# Fitting a helical minibinder to a CBM-cenC domain-containing protein

The target was a CBM-cenC domain-containing protein from Hymenobacter. Its site spanned several beta strands and neighbouring loops, mixing aromatic and aliphatic side chains with polar groups.

Target sequence: MNKLALSLLLLPGLAACSAGPGEGQWVGDYVTRSDFESVVGWGGDAASLTKERAHSGMYAVKVDAGREYGQTYDVAVGQAAVHPLKGLELNAWALLMGPQSTGSVVLQIVDTSNSGFRVVHTEQLNLADQIKDYKEWKPVSQRFTLPPDLKPEYRLRIYLWRNTASEPVYLDDLSVKALE

Starting binder, 63 residues: NSEEEAYKKFMAEMNKILEEMYEKFKAAGGLEDEDGEAEEKLYKKMMSVFPTAYVAYKKAQAQ

Every structure and binding effect described here was predicted by computation, not measured.

The binder's first helix followed the target from Ser115 to Thr122. Its second lay against the target's aromatic Tyr69, Phe117, Tyr159 and Trp161. Each mutant was made from, and compared with, the baseline, meaning the best design up to that point.

## The periphery and the target's Phe117 region

The first mutant, E39K in the second helix, was predicted to improve binding. Glu39 had only grazed target Asn2, and the lysine found no lasting partner. The binder shifted, bringing its Leu18 against target Phe117 and taking its Tyr43 off target Leu4. No direct contact at position 39 explained the gain, but Lys39 entered the baseline.

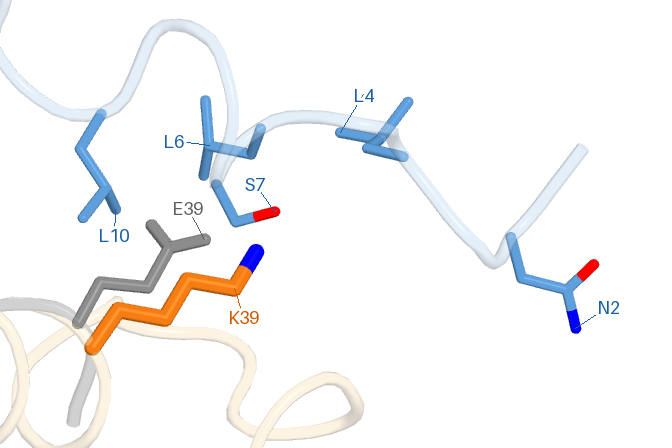
E39K near target Asn2 and Leu4, with the old side chain gray, the new one orange and target residues blue. Each close-up shows one of several predicted models, with close polar atoms joined by dashes; a bond that most other predictions lack is treated as absent in the text.

With N15R, L18F, E32K and F50L, predicted affinity fell sharply. The binder could no longer be placed reliably. Its Asn15 had hydrogen-bonded to the backbone of target Val119, Leu18 and Phe50 had rested on target Phe117 and Val119, and Glu32 in its loop had been free. Larger side chains may have crowded the first helix, though no edit could be blamed individually.

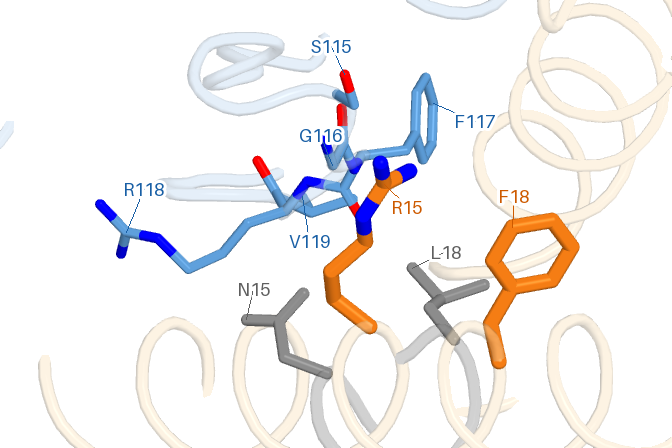
N15R and L18F overlaid on the baseline pose, beside target Phe117, Arg118 and Val119.

The combination L18I, Y22S, Y43E and Y54H was strongly disfavored by the calculation, which found no dependable arrangement. Besides reshaping Leu18, it removed binder tyrosines that had bonded to the target's Ser115 backbone (Tyr22), bonded to its Arg157 (Tyr43) and covered its Thr122 to Gln124 (Tyr54). The smaller replacements probably surrendered too much surface together.

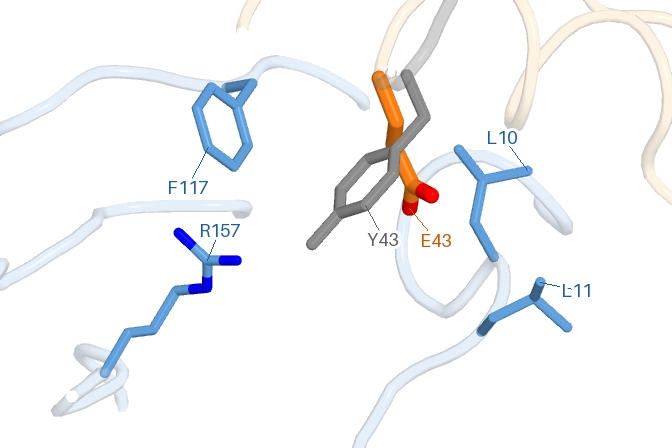
Y43E superimposed on the baseline pose, near target Phe117 and Arg157.

## The second helix over target Tyr69 and Trp161

S48T left predicted affinity essentially unchanged. Threonine adds a methyl group to serine, and it settled against target Tyr69, which Ser48 had only brushed. Binder Met47 and Thr52 also picked up target Trp42 and Trp161, respectively. The added contact brought no clear advantage, so the baseline kept serine.

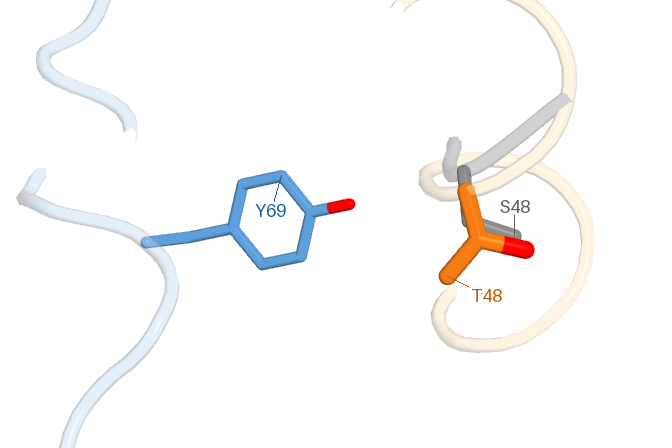
S48T beside target Tyr69.

Together, Y22F, E32K, M47K and P51A were predicted to impair binding severely, and no trustworthy complex emerged. Binder Tyr22 lost the hydroxyl available to bond with target Ser115, while Pro51 lost the ring that had met target Trp161. Met47, previously against target Tyr69 and Tyr159, became charged. Burying that charge could have been costly, but its effect was not isolated.

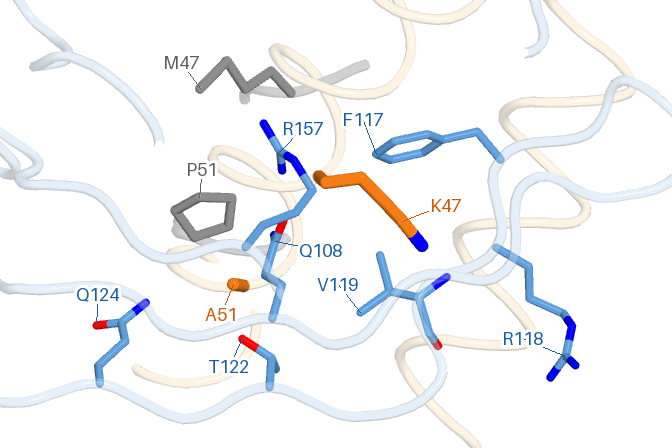
M47K and P51A laid onto the baseline pose, with target residues including Gln108, Phe117 and Gln124.

The mutant carrying A12D, K39E, P51H and Y57F was neither favored nor disfavored. Of these positions, only 51 steadily touched the target. Proline had contacted target Trp161 and made a backbone hydrogen bond to Gln124; histidine lay against target Val106, Tyr159 and Trp161 and bonded to Tyr159. As the binder shifted, its Lys44 gained target Tyr69, but its Met47 lost Tyr69 and Tyr159. Gains and losses may have cancelled, and the baseline stood.

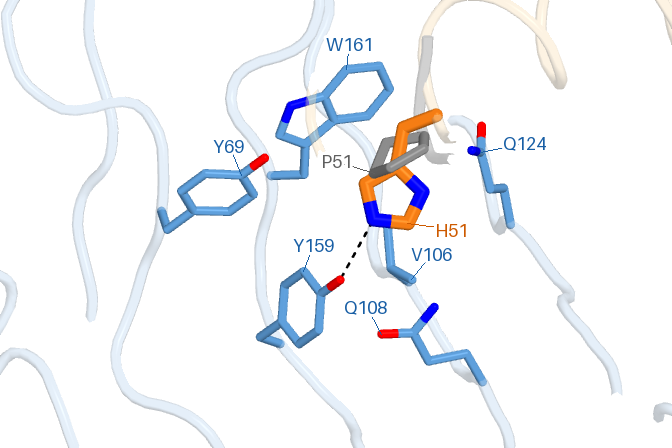
P51H among target Val106, Gln124, Tyr159 and Trp161.

Predicted affinity rose with P51N alone. Asparagine preserved proline's contacts, touched target Val106 and hydrogen-bonded to target Gln108 and Tyr159. Its compact amide can both donate and accept hydrogen bonds, which plausibly suited these polar groups on an aromatic surface. The binder moved too: its Tyr43 took over from Leu18 on target Phe117, and its Lys44 reached target Tyr69. Asn51 was carried forward.

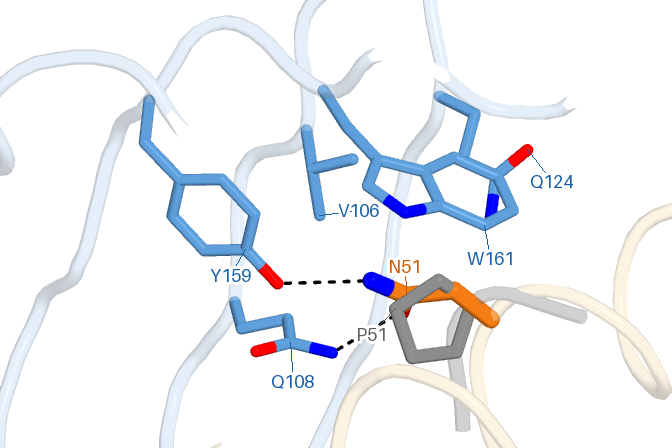
P51N with target Val106, Gln108, Gln124, Tyr159 and Trp161.

## Along the target strand from Arg118 to Gln124

Y7Q, N15D, L18I and K44R were jointly disfavored by the calculation. Binder Tyr7 had hydrogen-bonded to target His121 and the Thr122 backbone, whereas glutamine held neither. Asp15 stayed against target Arg118 but, lacking asparagine's side-chain donor, made no bond to the Val119 backbone. Ile18 reached target Phe117 and Arg44 kept lysine's contacts, so the lost strand bonds seemed the likelier cause.

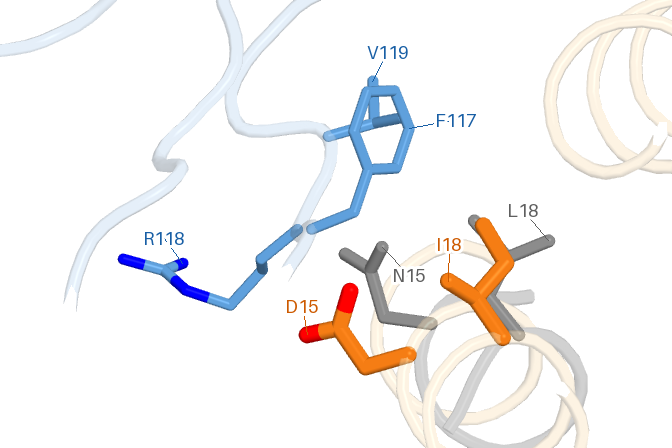
N15D and L18I alongside target Phe117, Arg118 and Val119.

For Y43I, F50Y, N51I and Y54T, predicted affinity fell steeply. Binder positions 43 and 50 kept their partners, but nonpolar Ile51 could not bond to target Gln108 or Tyr159, and the short Thr54 let go of target Thr122 and Gln124. The binder shifted, and its Tyr7 lost its hydrogen bonds as well. Any of these losses could have contributed.

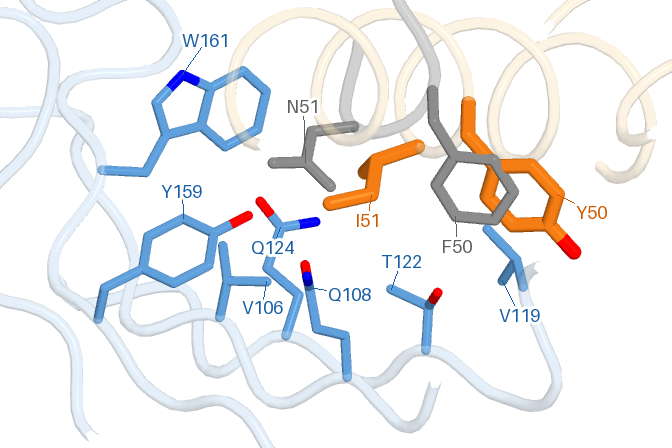
N51I and F50Y facing target Gln108, Val119, Thr122, Tyr159 and Trp161.

The single edit N51Y was predicted to impair binding greatly. Tyrosine still touched target Val106 and Trp161, but it bonded to Thr122 in place of Gln108, Tyr159 and Gln124. Binder Tyr7 again lost its strand bonds, and Tyr54 came off target Gln124. The large ring apparently could not reproduce asparagine's polar fit and disturbed other contacts. Asn51 stayed.

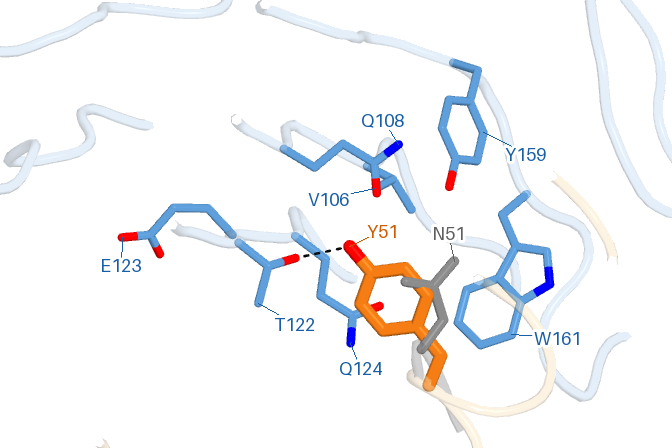
N51Y amid target Val106, Gln108, Thr122, Tyr159 and Trp161.

## The target's loops and the binder's rim

The calculation favored the next mutant, M11L, D35S, S48T and V55N. Thr48 retained serine's bonds to target Glu68 and Tyr69, adding a side-chain bond to Tyr69 and closer contact with Glu68. Asn55 stayed on target Trp161, as valine had, while its amide bonded to target Asn163. Leu11 only skimmed target Val119 and Val120, where methionine had sat snugly, and loop position 35 remained unengaged.

The new polar contacts were a plausible source of the gain, although S48T alone had been neutral earlier and no edit could take sole credit. All four joined the baseline.

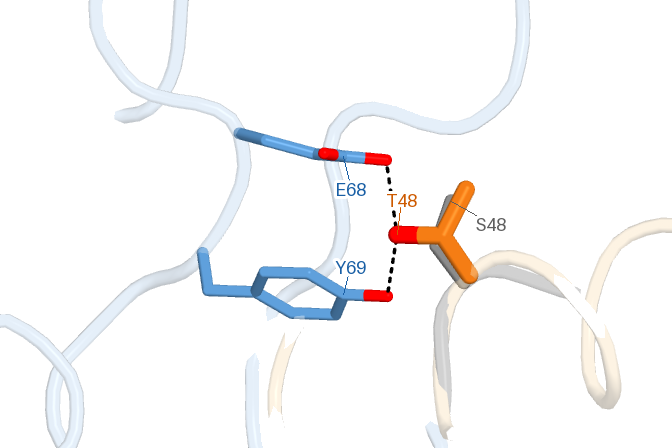
S48T next to target Glu68 and Tyr69.

Y43F made little difference to predicted binding. Without its hydroxyl, the binder's ring exchanged target Phe117 for Trp42. One aromatic partner seemed about as good as the other, and Tyr43 was retained.

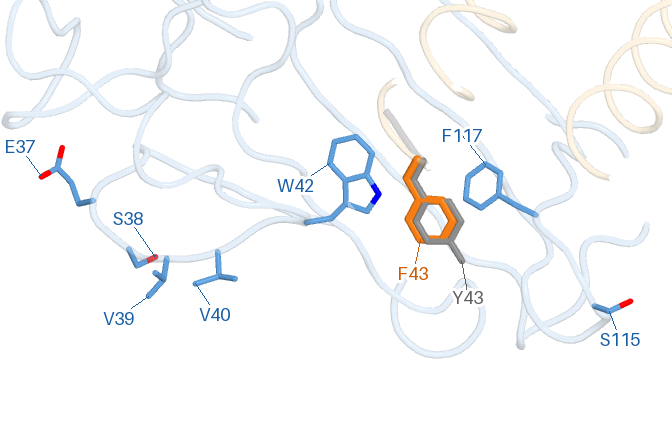
Y43F with target residues including Trp42 and Phe117.

Reversing the first edit with K39E left predicted affinity about level. Neither side chain had a stable target partner, suggesting that lysine's early advantage depended on the design around it. Lys39 remained in the baseline.

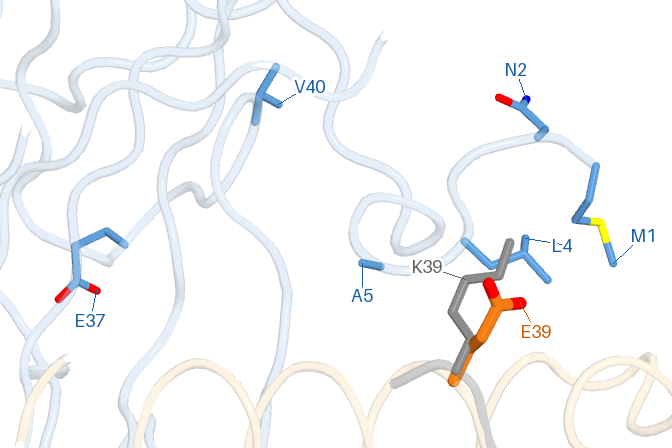
K39E near target Asn2, Leu4 and Glu37.

T48L was also neutral in the calculation. Leucine gave up threonine's side-chain bonds to target Glu68 and Tyr69 but kept the backbone bond to Tyr69 and reached Trp161. Binder Lys44 also regained a backbone bond to target Tyr69. These contacts may have compensated for the missing hydroxyl; the baseline kept Thr48.

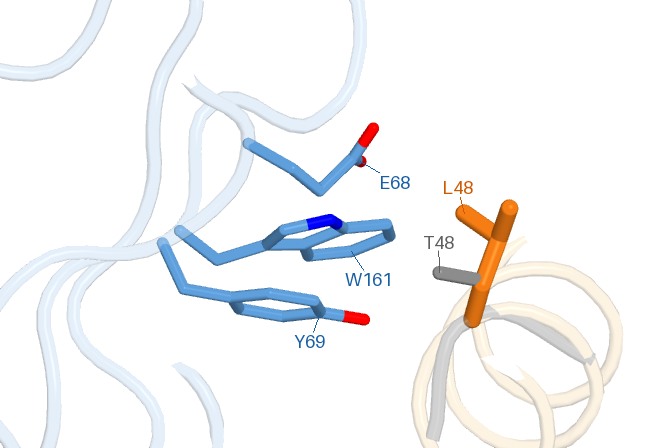
T48L with target Glu68, Tyr69 and Trp161.

Combining E40I, M47E, F50W and N51R made predicted affinity fall dramatically, leaving the binder's placement uncertain. Its Glu40 had been marginal, but Met47 had rested on target Trp42 and Tyr69, Phe50 on target Val119 and Thr122, and Asn51 had bonded to target Gln108 and Tyr159. New charge and bulk probably overwhelmed this closely fitted face.

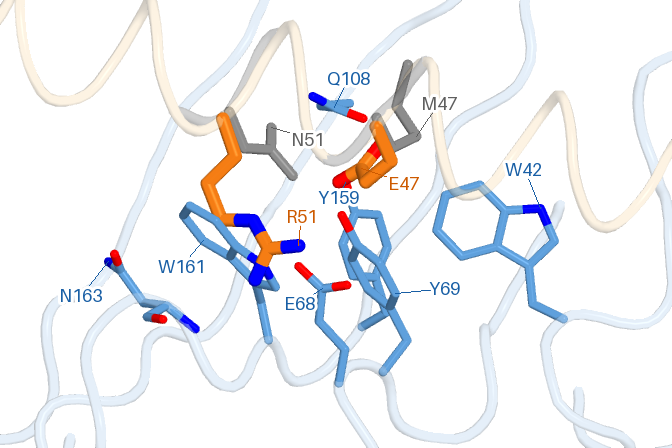
N51R and M47E placed on the baseline pose, near target Trp42, Tyr69, Gln108 and Tyr159.

E20K, in the first helix, had no appreciable effect on predicted binding. Neither glutamate nor lysine engaged the target steadily, which likely explained why the charge reversal was tolerated. It was not adopted.

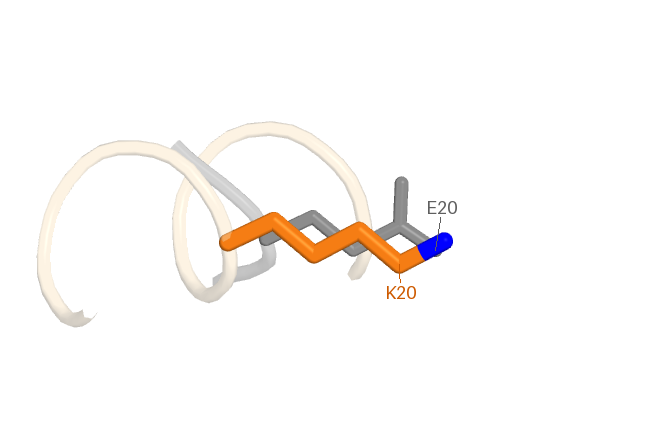
E20K, with no target residue close enough to draw.

## What the target wants from a binder

The best design overall carried M11L, D35S, E39K, S48T, P51N and V55N. It had a confidently modelled interface and was predicted to bind far better than the start.

Final binder: NSEEEAYKKFLAEMNKILEEMYEKFKAAGGLEDESGEAKEKLYKKMMTVFNTAYNAYKKAQAQ

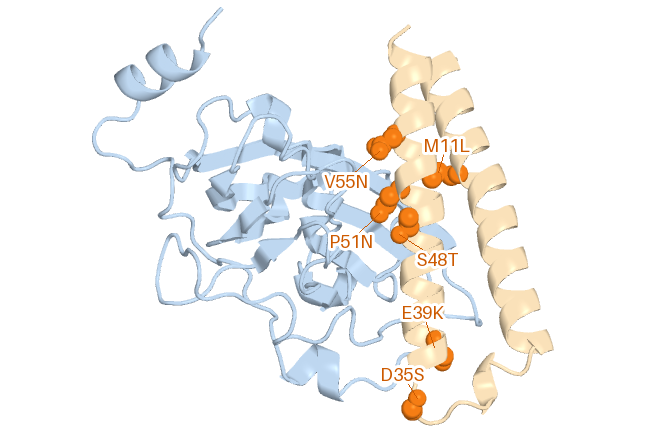
The final complex, with the target pale blue, the binder pale orange and side chains that differ from the start as orange spheres.

The predictions favored a compact polar side chain at binder position 51, with asparagine reaching target Gln108 and Tyr159. Around it, they favored designs that kept hydrophobic cover: an aromatic residue at 43 and Met46 by target Phe117, Met47 on target Trp42 and Tyr69, and Phe50 and Tyr54 along the target strand. Binder Tyr7, Asn15 and Tyr22 supplied hydrogen bonds to the target backbone, and Asn55 reached target Asn163. Position 48 accepted serine, threonine or leucine.

The calculation disfavored tyrosine at 51, along with combinations that removed the strand hydrogen bonds, shrank the interface tyrosines or put charge at 47. In the final design, the sign of the charge at the unengaged binder positions 20 and 39 mattered little to predicted affinity.